# Fitting a helical minibinder to a DUF2846 domain

A protein surface that mixes hydrocarbon with charge poses a double problem: a binder must cover the nonpolar patches while giving nearby polar groups acceptable partners. The target here, a DUF2846 domain-containing protein from Rhodoferax sp. TS-BS-61-7, presents leucine, isoleucine and proline alongside arginine and aspartate. The 72-residue binder meets it with two helices and an acidic N-terminal loop. Every structure and binding outcome below is computed, and none is measured.

Target sequence: MADSSSSIGSKTTPNLVDAGVVLLPVTDRALFTSTGVSLFVNDESGKQHALIGNMFGLPIPSNEGKGMKYYGAFNLPAGNYTFVSWRLIKTEGGPSEAPKEAMGFQVRKGEVVYLGNFNAIRPLAIGQFRDTFEADRLKFKEIFSWLKDKEIKNQSMKSAWWPLPDGKIPN

Starting binder: DDDDDEEDIYSEDGSDEEALEAFIAYMLEIIEAAKELIKENDDDEERRWLIRLAKRRMIKQVKKYRRFMRKR

Computed backbone of the complex, before any changes:
Amino acid sequence: MADSSSSIGSKTTPNLVDAGVVLLPVTDRALFTSTGVSLFVNDESGKQHALIGNMFGLPIPSNEGKGMKYYGAFNLPAGNYTFVSWRLIKTEGGPSEAPKEAMGFQVRKGEVVYLGNFNAIRPLAIGQFRDTFEADRLKFKEIFSWLKDKEIKNQSMKSAWWPLPDGKIPN
Amino acid sequence: DDDDDEEDIYSEDGSDEEALEAFIAYMLEIIEAAKELIKENDDDEERRWLIRLAKRRMIKQVKKYRRFMRKR
């Protein structure tokens, strides 16, 4: 299982010497209880990283309307990363297939990059990245004390629908 | 049990009325999510795809509800 040890708390100073930080908010549109969402990426060595949005990592945001939004920050070694799959954090649904069009990001030493707000739309079992950078940037700076003096580079992705197995329609 | 609920919407300790209300709420949420995405989408093929997807998701929820009610 991929490890989420790269996640950093709101008061942790990240390593910016040989690494950078990736900001990836996850919106879990859950009617009752949000169990969380995990996205999986591979680094250049083939090691898989889990980028997890759930109740155990970071302050729970208010006021997202339907569901929960998790402001995840991940301290990752510099390098290139490729998205592999995502899943809802609960047992019976499997992970998605790889995205239809390849998606990835680059982490540079000392940089903080925003990847977009991943919307997990549980009722439909599909997901999609959306660019809400301006609002998210402000919220990240409120939550993470070390961010107030840092420039956040917008590397938002616009993605096609990324279905889980239950979100695919057999032809 | 074929497929665990992604959300825990049916309480074993709840009444039949509460189970029905939860079922209806979830069905409405599927419809509302699909309507929002359809409104944002300019492509007729993708809109039709979203309708088919919502229908499939609703059918699965009906099966889950019936399974829950049989066990009571």

Each candidate is made from the running best and compared with it.

## The charged faces of the helices

The first candidate combines Lys39Ala and Arg56Lys. Binder Lys39, in helix 1, has no persistent target contact, while Arg56, in helix 2, hydrogen-bonds to the backbone of target Lys168. This variant is predicted to bind more tightly than the starting design and becomes the running best, carrying both replacements forward. Ala39 remains uninvolved. Lys56 keeps the hydrogen bond, adds one to the backbone of target Asp166 and rests against target Ile169. That fit may explain the gain, although neither replacement is tested alone.

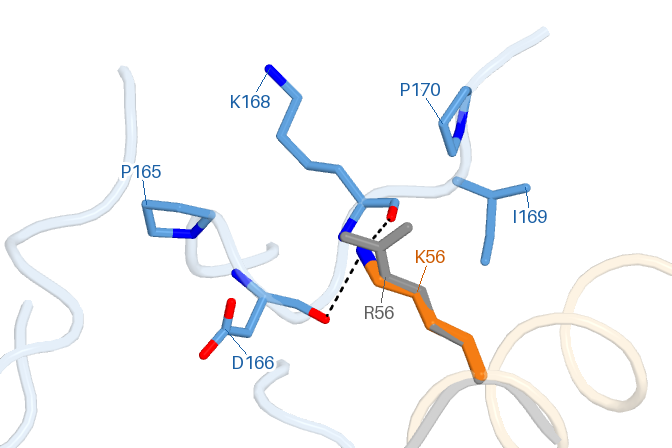
Arg56Lys beside target Asp166, Lys168 and Ile169, with the old side chain gray, the new one orange and target residues blue. Each close-up shows one of several predicted models, with close polar atoms joined by dashes; the description keeps to bonds found in a majority of the models.

Glu29Asp shortens a helix 1 side chain that forms salt bridges with target Arg29 and Lys66 and touches target Leu31 and Pro123. Where this replacement is made, predicted affinity falls sharply. Asp29 retains only the bridge to Arg29, and the binder shifts position. Losing the nonpolar contacts may matter, since preserving the charge is not enough.

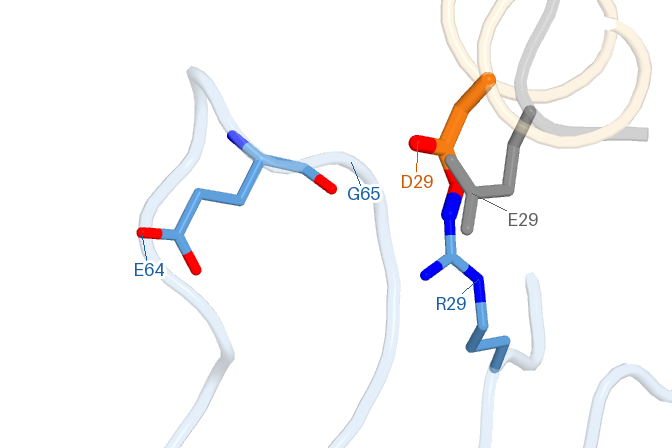
Glu29Asp near target Arg29, Glu64 and Gly65, with the old binder laid onto the new pose.

Next come Glu36Asp and Arg57Glu. Binder Glu36 pairs with target Arg29. Arg57, in helix 2, hydrogen-bonds to the backbone of target Arg122 and Pro123, lies against Leu124 and Ala125, and pairs with Asp166. The binder bearing both is modelled to engage the target far less tightly than the running best. Asp36 keeps its salt bridge, but Glu57 keeps only the Leu124 contact. An acid near target Asp166 is a plausible liability, though Asp36 may contribute.

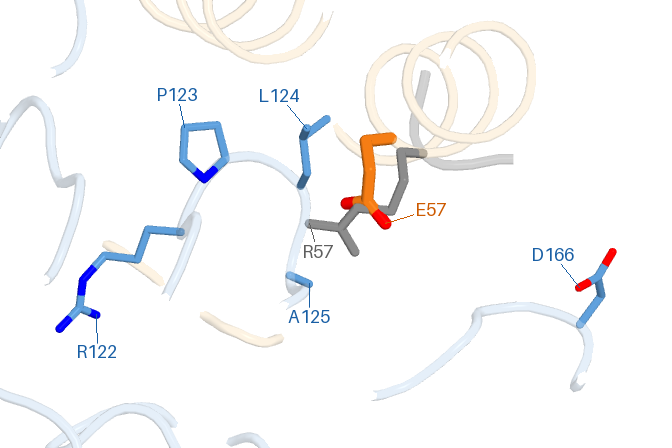
Arg57Glu among target Arg122, Pro123, Leu124 and Asp166.

## The N-terminal loop and the surroundings of target Asp166

Asp3Lys reverses the charge of a binder loop residue that only grazes target Glu92. In predicted affinity, the candidate roughly matches the running best and is not retained. Lys3 also just brushes Glu92, apparently too loosely for opposite charges to help.

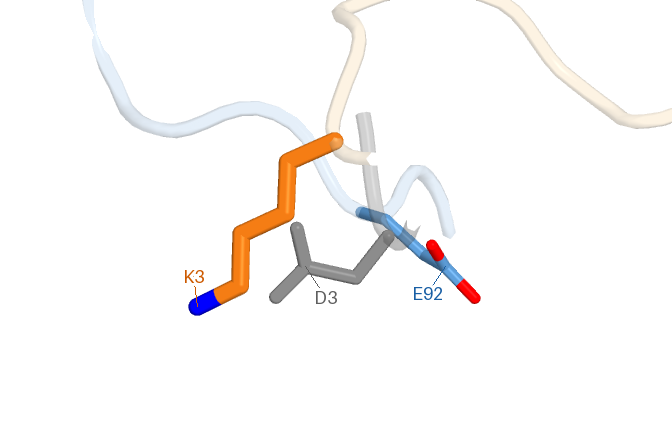
Asp3Lys near target Glu92, with the old binder laid onto the new pose.

Arg57Gln removes the charge from the binder side chain that links the target's Arg122–Pro123 backbone to Asp166. This variant is predicted to bind about as tightly as the running best, which stays unchanged. Gln57 hydrogen-bonds to the backbone of target Leu124 and Asp166 and still touches Leu124. The salt bridge thus seems dispensable when a neutral donor finds other backbone partners.

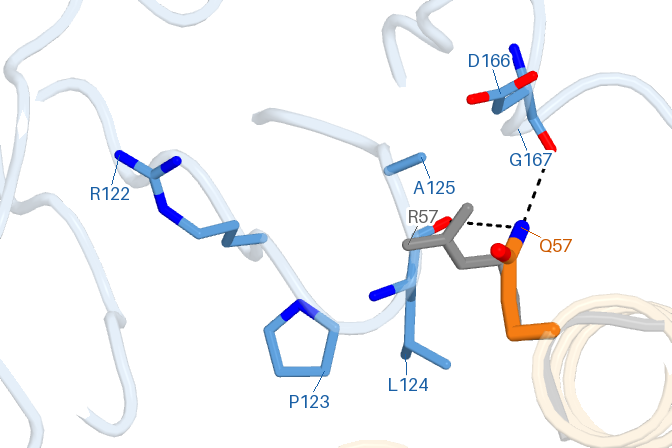
Arg57Gln beside target Pro123, Leu124 and Asp166.

Asp4Asn neutralizes a binder loop residue lying near the like-charged target Asp166. Computed affinity is essentially preserved, and the replacement is set aside. Asn4 lies against target Glu92 and makes a backbone-to-backbone hydrogen bond with it. Any repulsion relieved is probably weak.

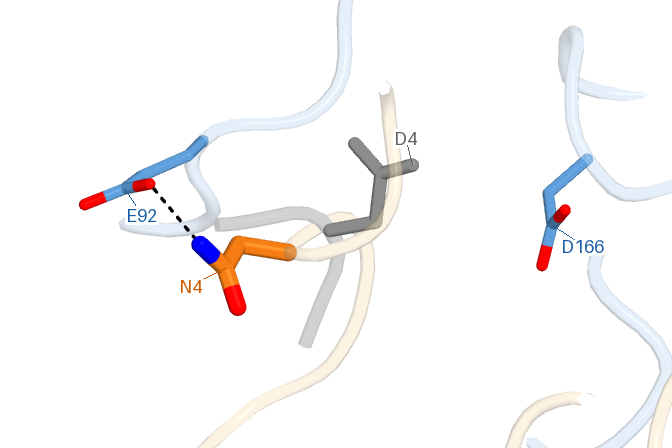
Asp4Asn with target Glu92 and Asp166.

## Around target Leu31 and Phe32

Glu7Tyr is paired with Glu29Ala. Binder Glu7 touches target Ala30 and Phe32 and hydrogen-bonds to the backbone from Leu31 to Thr33, while binder Glu29 has its salt bridges and nonpolar contacts. The binder bearing this pair is expected to engage the target about as tightly as the running best, and neither replacement is kept. Tyr7 still touches target Phe32 and bonds to the Phe32 and Thr33 backbone. Ala29 loses the salt bridges but, unlike aspartate, stays against target Leu31 and Pro123. Those contacts may matter more than charge, unless Tyr7 masks a loss.

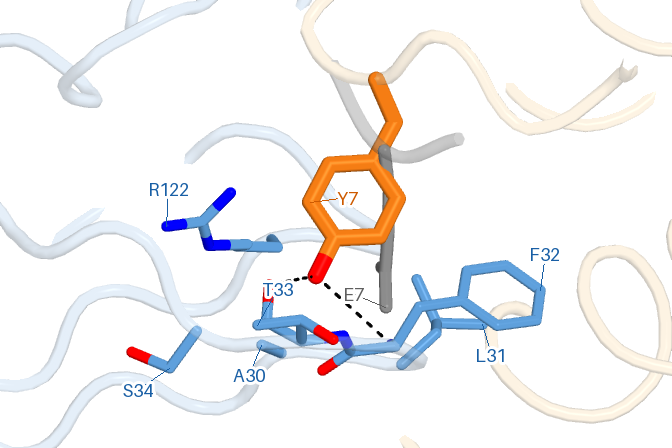
Glu7Tyr along target Ala30, Leu31, Phe32 and Thr33.

Glu29Pro alters the same contact with target Leu31 and Pro123, together with Ala54Arg at a helix 2 position that scarcely reaches target Leu124. In the prediction, this pair underperforms the running best by a wide margin. The binder shifts, leaving Pro29 against target Glu64 and Gly65, while Arg54 remains marginal. Proline lacks the amide hydrogen that a helix needs and may distort helix 1, but its effect cannot be separated from that of Arg54.

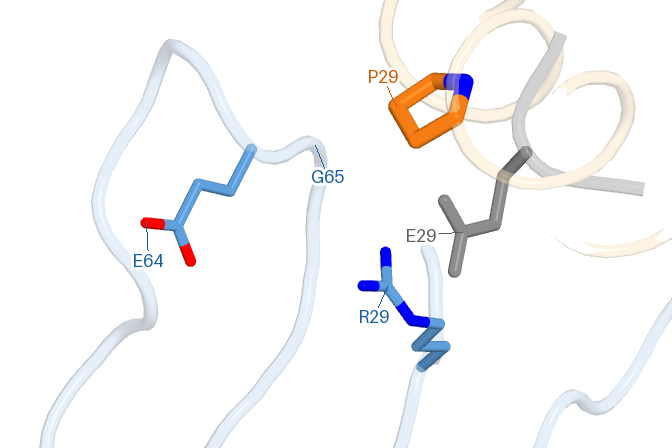
Glu29Pro near target Arg29, Glu64 and Gly65, with the old binder laid onto the new pose.

## The nonpolar patch and its borders

Arg52Gln changes a helix 2 residue in faint contact with target Ile169. The variant is predicted to bind about as tightly as the running best and is not adopted. Gln52 settles against Ile169, but binder Leu37 loses target Ile121, and Lys56 and Arg57 each give up a backbone interaction. These changes may offset one another.

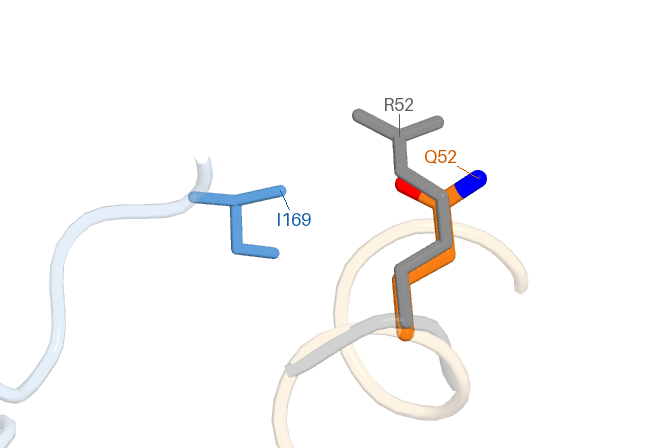
Arg52Gln beside target Ile169.

Ile30Val trims a helix 1 side chain resting on target Pro123. With this replacement, predicted affinity declines. Val30 still touches Pro123, and binder Glu46 loses contact with target Trp161. The contacts offer no clear explanation, though the smaller side chain may cover the proline ring less fully.

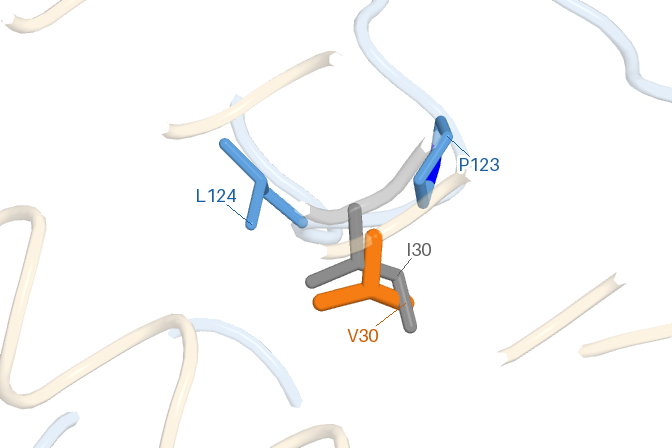
Ile30Val next to target Pro123 and Leu124.

Glu6Arg and Glu40Arg reverse two binder charges. Glu6, in the loop, touches target Leu88, makes a backbone hydrogen bond to Arg122 and sits near Asp166. Glu40, in helix 1, pairs with target Arg130. The binder bearing both is predicted to engage the target far less tightly, and no reliable bound arrangement emerges. Arg40 would face another positive charge, a likely penalty, but either reversal could be responsible.

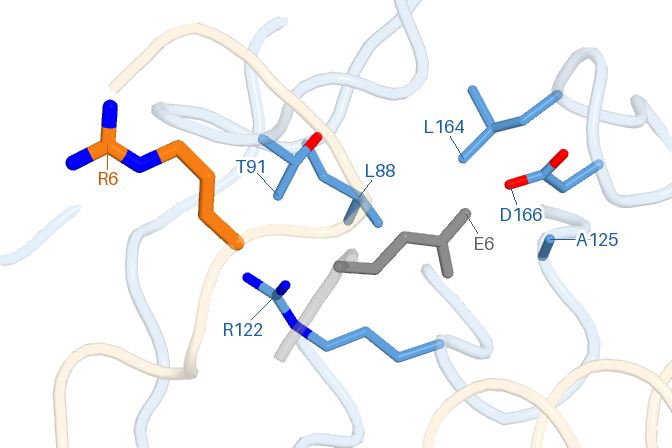
Glu6Arg near target Leu88, Arg122 and Asp166, with the variant laid onto the earlier design's pose.

Asp4Thr offers another neutral side chain where the binder loop approaches target Asp166. Its computed affinity is about level with that of the running best, so Asp4 stays. Thr4 touches target Glu92, as asparagine does, again suggesting that charge here counts for little.

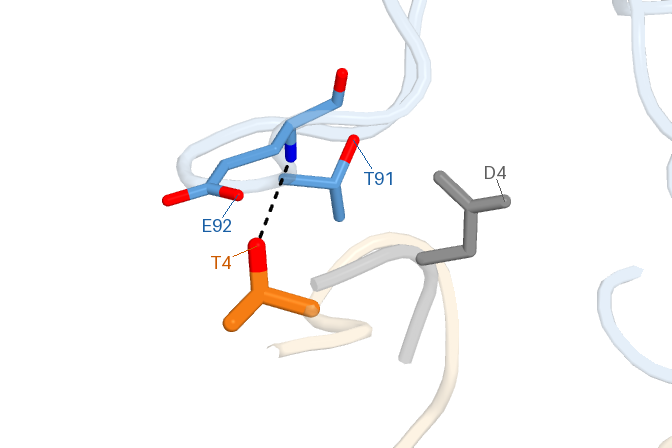
Asp4Thr beside target Thr91 and Glu92, with the old binder laid onto the new pose.

Ala33Val enlarges a helix 1 residue lying against target Pro123 and Leu124. This variant is predicted to bind more tightly and becomes the running best. Val33 has the same neighbors, and its extra methyl groups probably fill the space between them better. The gain comes even though binder Arg57 loses its salt bridge to target Asp166.

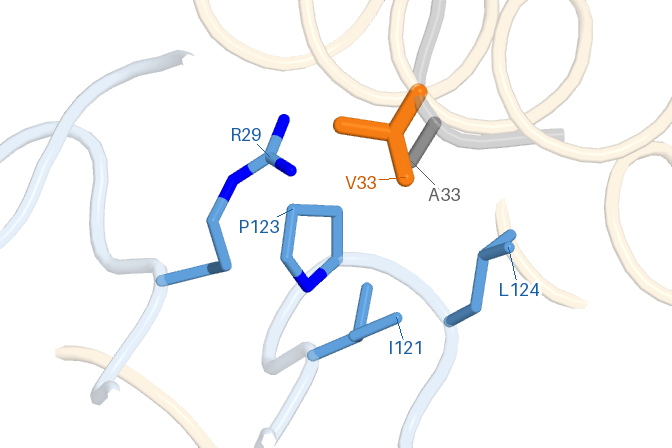
Ala33Val against target Pro123 and Leu124.

Glu6Tyr and Arg52Tyr introduce aromatic rings. In the new running best, binder Glu6 touches target Leu88, Ala125 and Asp166 and keeps its backbone bond to Arg122, while binder Arg52 lies against target Ile169. Where both are replaced, modelled affinity drops steeply. Tyr6 retains Leu88 and the backbone bond but trades Ala125 and Asp166 for target Gly93. Tyr52 moves to target Pro170, and binder Leu53 also loses Ile169. One or both rings may be too bulky for these borders.

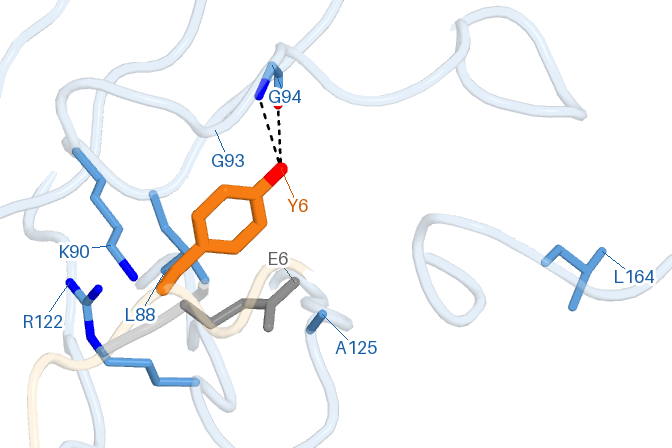
Glu6Tyr among target Leu88, Gly93, Arg122 and Ala125.

Leu37Glu puts an acid in helix 1 where leucine contacts target Ile121 and Trp161. The binder bearing it is expected to engage the target much less tightly than the running best, and the prediction cannot place it with confidence. The likely cause is the cost of stripping water from a carboxylate between nonpolar side chains.

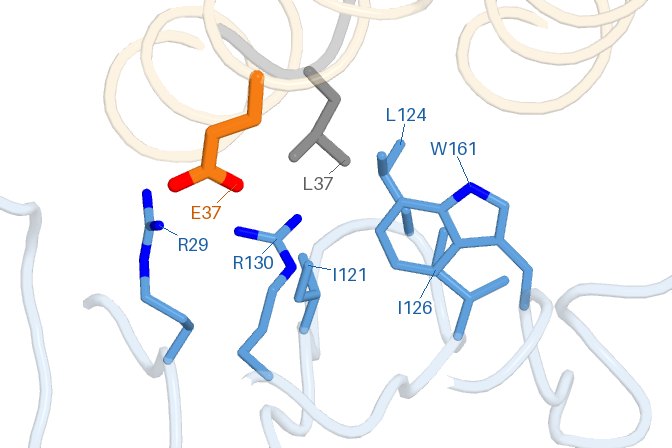
Leu37Glu near target Ile121 and Trp161, with the variant laid onto the earlier design's pose.

Glu6Leu and Arg57Phe make two polar binder positions hydrophobic. Both original residues touch target Ala125 and hydrogen-bond with Arg122, and Arg57 also bonds to the Pro123 backbone. In predicted affinity, the pair falls far short of the running best. Leu6 has no lasting contact, and binder Glu7 loses its backbone bonds to target Leu31 and Phe32. Phe57 touches target Leu124, Ala125, Asp166 and Gly167, but its ring cannot replace arginine's hydrogen bonds. Loosening of the loop and unsatisfied target backbone could both contribute.

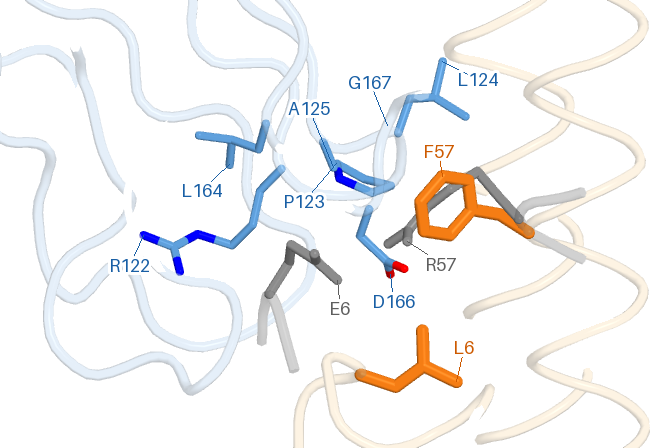
Arg57Phe and Glu6Leu around target Arg122, Leu124, Ala125 and Asp166.

## What the target asks of a binder

The best design overall carries Lys39Ala, Arg56Lys and Ala33Val. It is predicted to bind far more tightly than the starting design, with a confidently modelled interface.

Final binder: DDDDDEEDIYSEDGSDEEALEAFIAYMLEIIEVAKELIAENDDDEERRWLIRLAKKRMIKQVKKYRRFMRKR

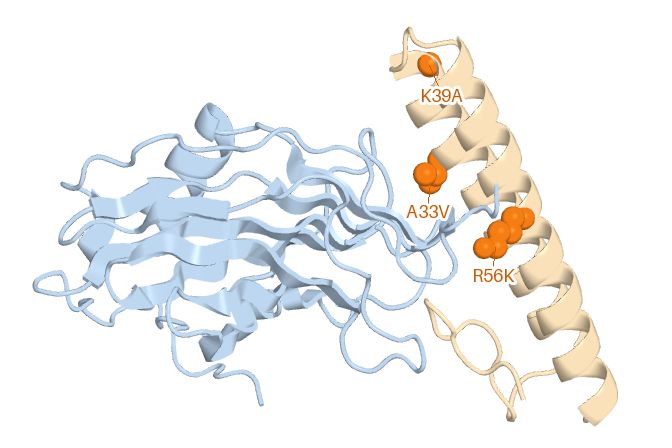
The final complex, with the target pale blue, the binder pale orange and side chains that differ from the start as orange spheres.

The predictions favor a closely fitted hydrophobic center: binder Ile30 and Val33 over target Pro123 and Leu124, and binder Leu37 against target Ile121 and Trp161. Binder Tyr26, Trp49 and Leu53, never varied, extend this surface toward target Phe32, Ile126 and Ile169. Binder position 29 appears to need a helix-compatible residue that stays against target Leu31 and Pro123.

Around that center, the favored design keeps binder Glu36 and Glu40 opposite target Arg29 and Arg130, and Lys56 bonded to the target backbone. Position 57 appears to suit a hydrogen-bond donor, either arginine or glutamine. In the binder's loop, positions 3 and 4 tolerate the changes tried, whereas Glu6 is safer left alone, although its replacements all come in pairs.

The clearest things to avoid are an acid at binder position 37, aspartate at 29 and a smaller side chain at 30. On the weaker evidence of paired replacements, the predictions also disfavor proline at 29, arginine at 40, tyrosine at 52, and glutamate or phenylalanine at 57.